Client: My target is the molecular chaperone Tir from Pseudomonadota: MKTIKDFQDFLAAVRSETGIDAMTADEDGLMSVRVNDEFNLNLQFIEASGKILCFVETATLPQDAPASVYRELLAAALFGSETAGGYFALESKTGAVVYNYLFDSDRVEADVEQFVETLEKILQLCGMWAMRIEDLLKESEPEHQIEQVTTGRIYP

My starting nanobody, numbered sequentially like the target, is: DVQLQESGGGSVQAGGSLTLSCTASGLISGIYTTGWYRQAPGKERELIATIFSSGSTYYKDSVQGRFIITRDNTGDNTKSTVTLQMNRLKPEDTAVYYCNTKAFRGGLDTWGQGTRVTVSS

Folding the sequences together gives this model.
């Protein structure tokens, strides 16, 4: 693919393969669709490189999220072992944890079925990590129900 | 056009076991995920177990170690059954249990009608 028009034409084949009519790109080459009321699937065509960037916001971390959550996300990226050829990144201002995967548009144009299958695997991976992150956040919640030591005044 | 049918609910005493089944009425294309949810009276529906097409599983803490989710693809691709083996049941496990299947293709998100589980002391 060379142009946003080529990407829009490619998305017609993607709509046919997925049965999701909302998979349409805007004039800037961005396609965004809500999947199963769970994730926004985003595809951005990058004319300069002929790549399609897939990105999915997987979770939002609170500002006080424990270091263990960040450590697990970084460990998952080692050698691509738990990220299926993509990577997780953090948007520092919002705490959004975003999965990223870069497609070669020429390769996916030749095999739409494989492209859709890869999108399915990405969404499953995001689902698994969203659940894992939720658990990590719950495990590390401080016990802020420490029973308040009652009290009267302290006597000298 | 896929419909889910739950079965296996019933009444059991605390400490007992039940096995729930979720059977799809047709072929589910591509990668899909099946989850078991439960809803106790006056409470919100909660996810308790998930099985992914990869075979990976997830359990809510309240059921981990007691419940086991499995997928049986015996034979061909015409029927898929997901089961929830529930062991060491407690009165707080009393709920209507629902299965749900989600897939990217076609935006599939379908629920069964539910099966009631009652655990008495």
């Amino acid at each position: 693919m060379k142009t946003i028009k080529d990407f829009q034409d490619f998305l017609a084949a993607v709509r046919s393969e997925t049965g999701i009519d909302a998979m349409t790109a805007d004039e800037d080459g961005l396609m965004s669709v809500r999947v199963n009321d769970e994730f926004n699937l985003n595809l951005q065509f990058i004319e300069a490189s002929g790549k399609i960037l897939c990105f999915v916001e997987t979770a939002t971390l609170p500002q006080d999220a424990p270091a263990s959550v960040y450590r697990e996300l970084l460990a998952a990226a080692l050698f691509g072992s738990e990220t299926a050829g993509g990577y997780f990144a953090l948007e520092s201002k919002t705490g959004a944890v975003v999965y990223n995967y870069l497609f070669d548009s020429d390769r996916v144009e030749a095999d739409v079925e494989q492209f859709v299958e890869t999108l399915e695997k990405i969404l499953q991976l995001c689902g698994m990590w969203a659940m894992r992150i939720e658990d990590l956040l719950k495990e590390s919640e401080p016990e802020h129900q420490i029973e308040q030591v009652t009290t009267g005044r302290i006597y000298p | 056009d896929v419909q889910l049918q739950e079965s296996g609910g019933g009444s059991v005493q605390a400490g007992g076991s039940l096995t729930l089944s979720c059977t799809a009425s047709g072929l589910i294309s591509g990668i899909y995920t099946t989850g078991w949810y439960r809803q106790a009276p006056g409470k919100e529906r909660e996810l308790i177990a998930t099985i992914f097409s990869s075979g990976s599983t997830y359990y809510k803490d309240s059921v981990q170690g007691r419940f086991i989710i499995t997928r049986d693809n015996t034979g061909d691709n015409t029927k898929s059954t997901v089961t929830l083996q529930m062991n060491r049941l407690k009165p707080e496990d009393t709920a209507v249990y629902y299965c749900n299947t989600k897939a990217f293709r076609g935006g599939l998100d379908t629920w069964g009608q539910g099966t009631r589980v009652t655990v008495s002391s």

Consultant: Every structure and binding effect here is a computed best guess, not a measurement.

Client: Real talk, is the first round, Y58F with R105Q, bad news for binding?

Consultant: Yes, predicted binding suffers badly, and no reliable complex emerges. The binder's Tyr58, in CDR2, hydrogen-bonds to the target's Asp135, while Arg105, in CDR3, forms salt bridges with the target's Glu17, Glu113 and Glu120. Removing both the hydroxyl and the charge leaves the blame unassigned.

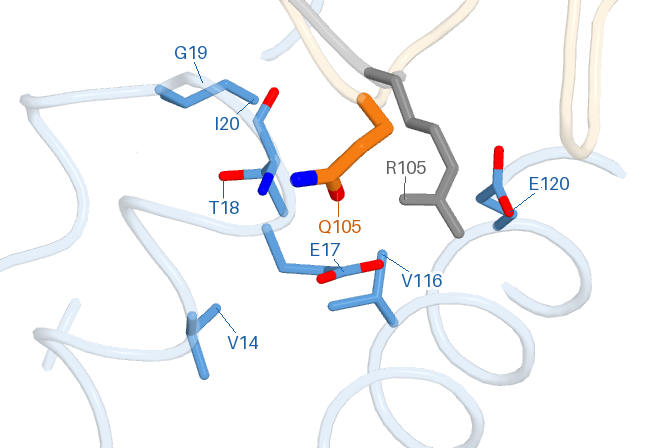
R105Q is overlaid on the earlier pose near Glu17 and Glu120, with the old side chain gray, the new one orange and target residues blue. The close-ups each come from a single predicted structure, whose polar contacts are dashed; the text follows the consensus of the predictions, so the two can differ.

Client: If F104I and G107T were the only differences from the incumbent, would binding remain the same?

Consultant: No, it is predicted to fall sharply, with no dependable placement. The binder's Phe104 sits among the target's Ile20, Met23, Val35, Leu41, Val116, Leu119 and Leu123. Isoleucine may fill this greasy pocket poorly, though threonine could also disturb CDR3 where Gly107 skims the target.

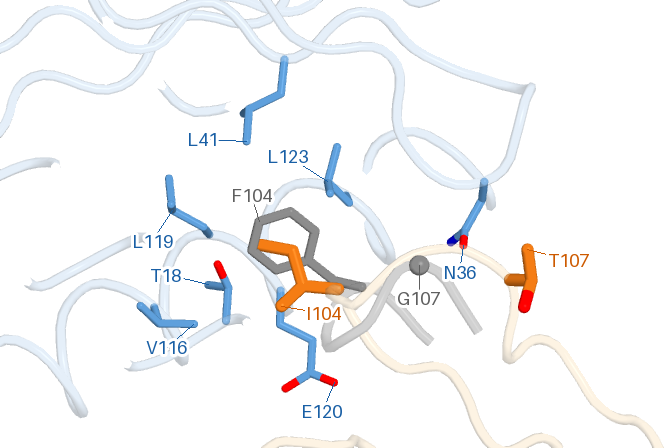
F104I and G107T are shown with target Asn36, Leu41, Leu119 and Leu123.

Client: Does Y58F alone reduce the binder's affinity?

Consultant: Yes, predicted affinity decreases. Phenylalanine still lies against the target's Met131 and Asp135 but cannot hydrogen-bond to the aspartate, and three backbone hydrogen bonds elsewhere disappear. The drop is milder than in round one, suggesting that R105Q added harm there.

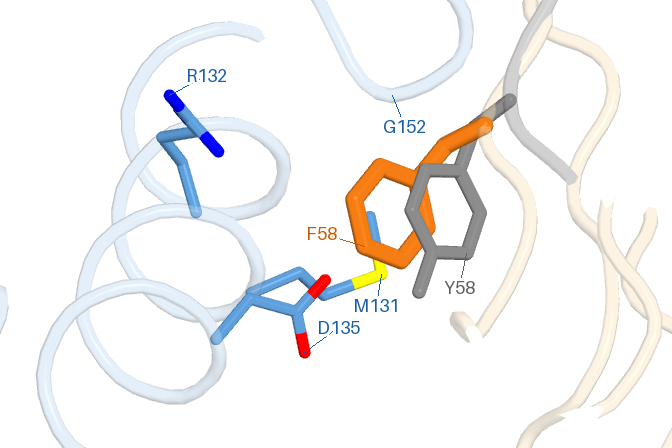
Y58F is shown beside target Met131 and Asp135.

Client: Does binding survive Y58W with G107S intact?

Consultant: Yes, and it is predicted to improve, making this the incumbent. Tryptophan keeps the Met131 contact and the Asp135 hydrogen bond, and its larger ring reaches the target's Arg153 and Ile154. Ser107, like glycine, only grazes the target's Ile20 and Asn36. The contacts point toward tryptophan, but neither mutation is isolated.

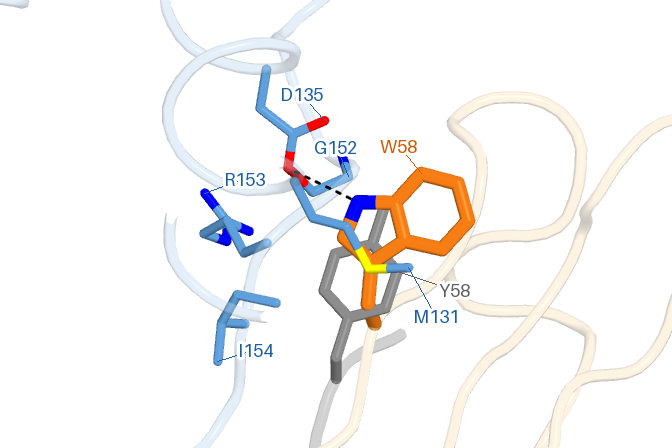
Y58W is shown with target Met131, Asp135, Arg153 and Ile154.

Client: Real talk, is W58F bad news for binding?

Consultant: Yes, modelled binding suffers. Phenylalanine retains only Met131, losing the Asp135 hydrogen bond and the reach to Arg153 and Ile154. Nearby binder residues also let go of the target's tail. Since phenylalanine trails both tyrosine and tryptophan, I infer that this position prefers a ring that donates a hydrogen bond.

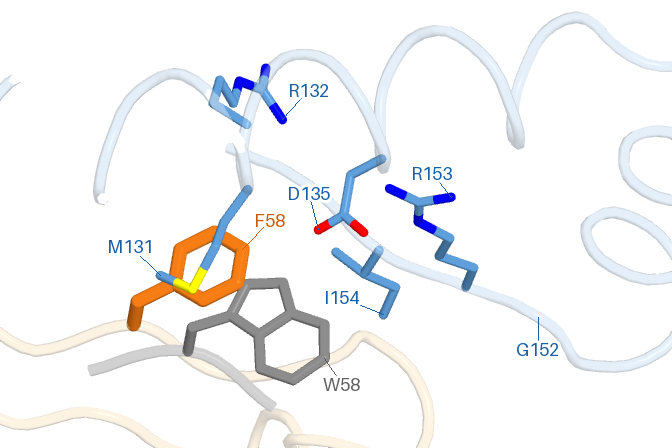
W58F is shown near target Met131, Asp135 and Ile154.

Client: With only F52Y and Y59I changed, would binding stay the same?

Consultant: No, it is expected to decrease greatly, and the docking becomes uncertain. In CDR2, Phe52 rests on the target helix at Gln124, Gly127, Met128 and Met131, while Tyr59 meets the target's Tyr155. An added hydroxyl might crowd that snug seat, or losing the Tyr59 ring might matter.

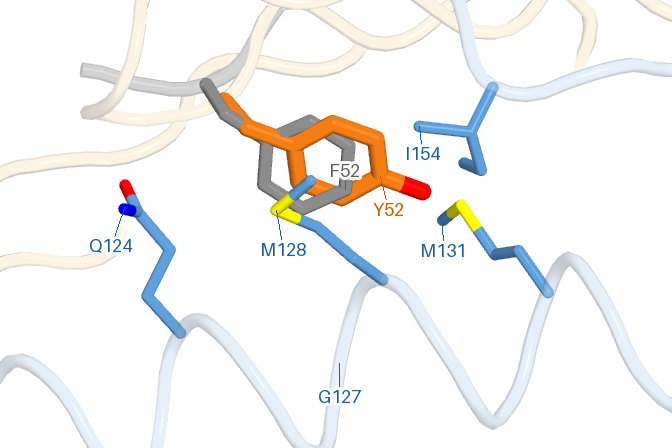
F52Y is overlaid on the earlier pose by target Gln124, Gly127, Met128 and Met131.

Client: Do F104S and L108D reduce affinity?

Consultant: Yes, predicted affinity plunges, leaving no trustworthy arrangement. Serine is too small and polar to replace Phe104 in its pocket. The binder's Leu108 bonds to the target's Asn36 through its backbone, which aspartate could in principle preserve. I suspect the emptied pocket, although both Phe104 substitutions come with a second mutation.

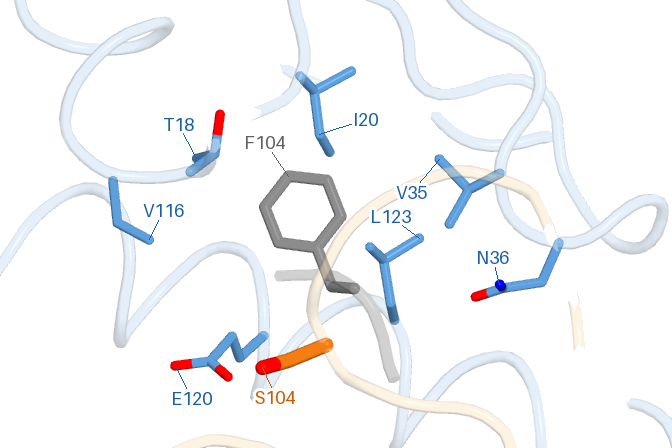
F104S is overlaid on the earlier pose among target Ile20, Val35, Val116 and Leu123.

Client: Does binding survive G30D intact?

Consultant: Yes, it is predicted to be about level, and the incumbent stays. Gly30, in CDR1, just brushes the target's Glu120, and aspartate makes no lasting contact. Other contacts reshuffle: the binder's Ser29 gains a hydrogen bond to Glu120 while Ile31 loses one. The gains and losses may cancel.

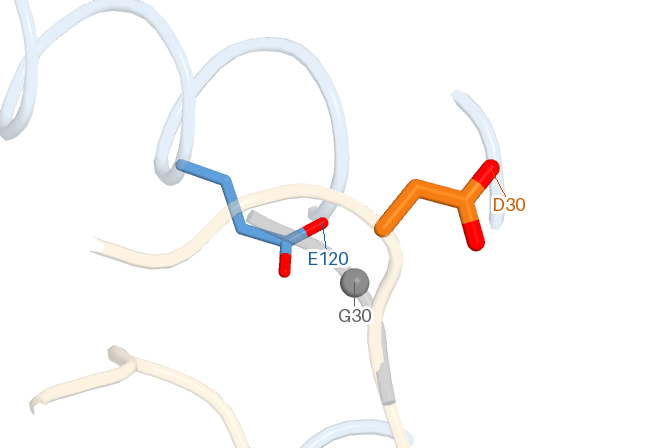
G30D is shown near target Glu120.

Client: Real talk, is I31Y with G106Y bad news?

Consultant: No, good news: predicted binding rises, and both mutations carry forward. In CDR1, Tyr31 keeps isoleucine's contacts with the target's Glu120, Lys121 and Gln124 and adds a hydrogen bond to Glu117. In CDR3, Tyr106 preserves glycine's backbone bond to the target's Thr18 while settling against Thr18 and Gly19. Both add contact, so either could contribute.

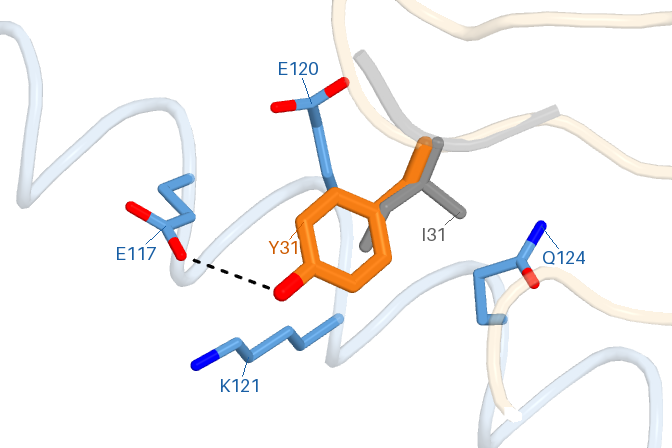
I31Y is shown with target Glu117, Glu120, Lys121 and Gln124.

Client: If S107N were the only difference from the incumbent, would binding remain the same?

Consultant: No, it is predicted to increase, so Asn107 joins the incumbent. Where serine hardly reached the target, asparagine nestles against Ile20 and Val35 and hydrogen-bonds to Asn36 and the backbone of Arg34 and Asn36. Its amide both donates and accepts hydrogen bonds, which probably suits this strand and adjoining loop.

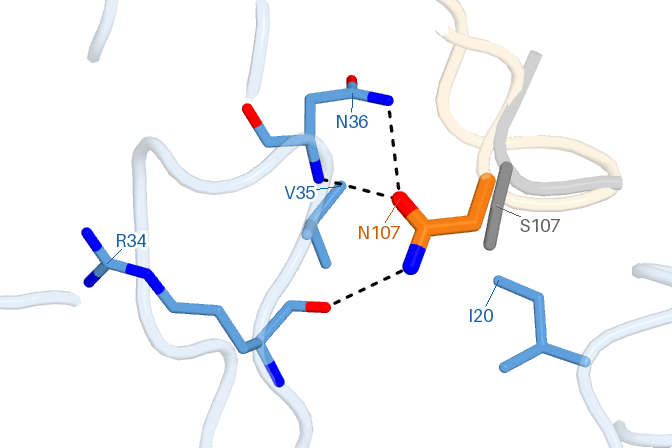
S107N is shown beside target Ile20, Arg34, Val35 and Asn36.

Client: Do S29L and Y31I reduce affinity?

Consultant: Yes, computed affinity drops steeply, and no convincing complex forms. Isoleucine gives up Tyr31's hydrogen bond to Glu117, while leucine replaces a CDR1 serine at the fringe of Glu120. Earlier designs dock well with Ile31, so Leu29 or the combination may be responsible. The contacts don't explain so large a fall.

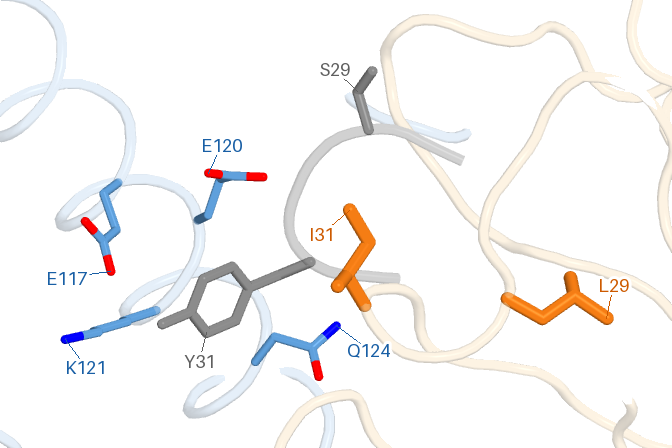
Y31I and S29L are overlaid on the earlier pose near target Glu117, Glu120, Lys121 and Gln124.

Client: Does binding survive Y31N intact?

Consultant: No, it weakens in the prediction. Asparagine holds on to the target's Glu120, backbone bond included, but loses Glu117, Lys121 and Gln124. This single mutation shows that Tyr31 matters, probably because its long ring spans the helix surface and brings a hydroxyl to Glu117.

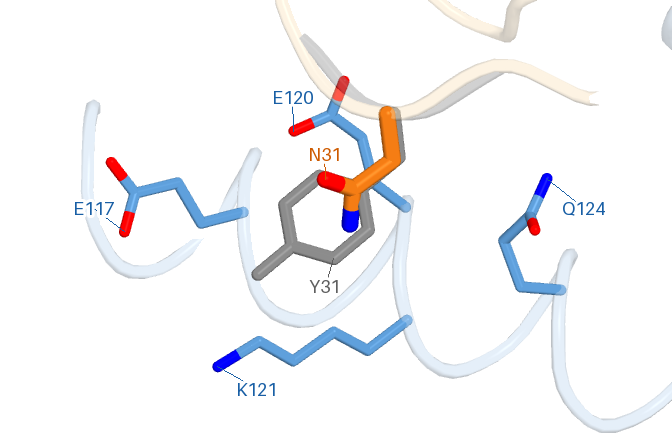
Y31N is shown with target Glu117, Glu120, Lys121 and Gln124.

Client: Real talk, is W58Y with N107F bad news?

Consultant: Yes, predicted binding suffers. Phe107 touches the target's Ile20, Val33, Arg34 and Val35 but forfeits asparagine's hydrogen bonds. Tyr58 stays against Met131 and Asp135, here without a hydrogen bond, and the binder's Asp61 comes close to the like-charged Asp135. Lost polar bonds at either position could explain the decline.

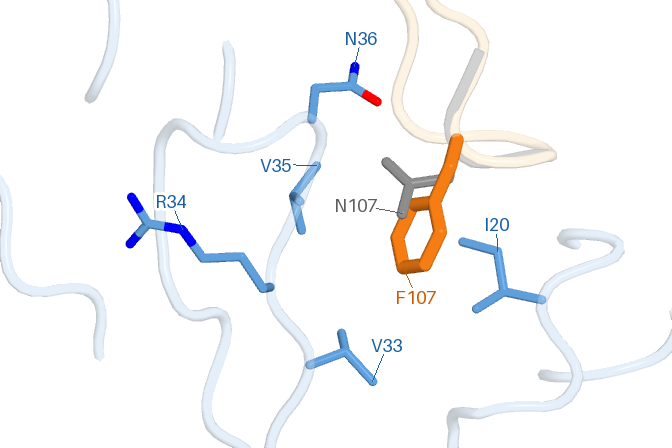
N107F is shown by target Ile20, Val33, Arg34, Val35 and Asn36.

Client: With S53H and R105K as the only differences, would binding remain the same?

Consultant: Yes, roughly, by prediction, so the incumbent stands. In CDR2, His53 keeps serine's backbone bond to the target's Gln124 and also leans on that residue. Lys105 retains the salt bridge to Glu17 but loses those to Glu113 and Glu120. A positive charge may be enough, unless histidine is offsetting a loss.

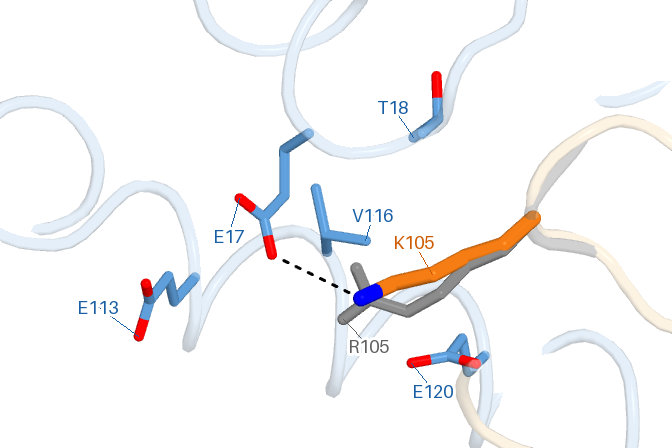
R105K is shown among target Glu17, Glu113 and Glu120.

Client: Does R105Y reduce affinity?

Consultant: Yes, predicted affinity decreases drastically, and the binder finds no settled position. A neutral ring cannot replace arginine's salt bridges to the target's three glutamates. Alongside the glutamine and lysine rounds, this suggests that the acidic patch needs a positive partner.

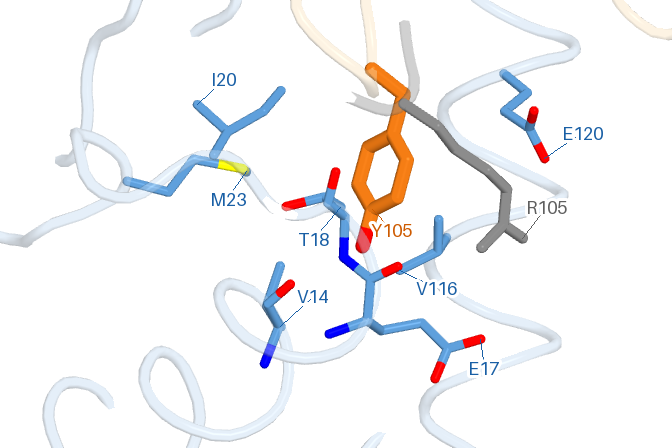
R105Y is overlaid on the earlier pose near target Glu17, Val116 and Glu120.

Client: Does binding survive S53D with S54G intact?

Consultant: Yes, it is expected to be essentially unchanged, and neither mutation is kept. Asp53 preserves the backbone bond to the target's Gln124, which may be why this position accepts such different side chains. Gly54 gives up only serine's faint touch on the target's Gln124 and Met128.

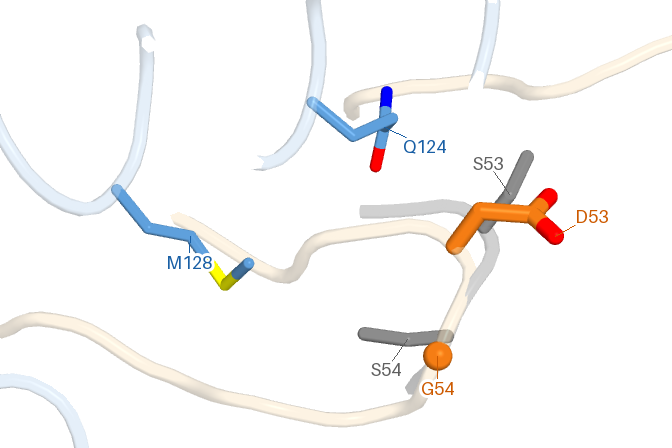
S53D and S54G are shown near target Gln124 and Met128.

Client: Which design comes out best overall?

Consultant: The round ten incumbent, predicted to bind far better than the start, with a confidently modelled interface. It carries I31Y, Y58W, G106Y and G107N, the last by way of serine: DVQLQESGGGSVQAGGSLTLSCTASGLISGYYTTGWYRQAPGKERELIATIFSSGSTWYKDSVQGRFIITRDNTGDNTKSTVTLQMNRLKPEDTAVYYCNTKAFRYNLDTWGQGTRVTVSS

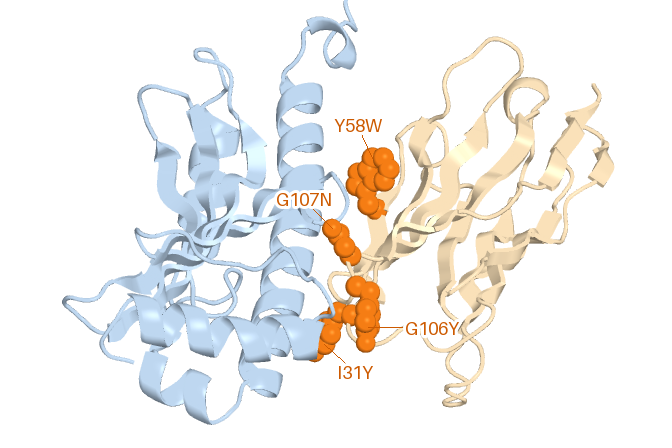
The final complex shows the target in pale blue, the binder in pale orange and side chains differing from the start as orange spheres.

Client: So what does this target want from a binder?

Consultant: In CDR3, the predictions favor phenylalanine at 104 for the hydrophobic pocket, a positive side chain at 105 for the glutamates, and asparagine at 107 for hydrogen bonds around the target's Arg34 and Asn36. Tyrosine fits at 106, though its own contribution is unresolved.

Along the target's helix, they favor binder Tyr31 reaching Glu117, Phe52 lying over Gly127 and Met128, and a hydrogen-bonding ring at 58, probably tryptophan, against Met131 and Asp135. Binder positions 30, 53 and 54 look tolerant.

They argue against neutralizing 105, shortening 31 or putting phenylalanine at 58. From paired mutations only, they also caution against shrinking 104, replacing Phe52 or Tyr59, placing leucine at 29, or trading Asn107's amide for a nonpolar ring.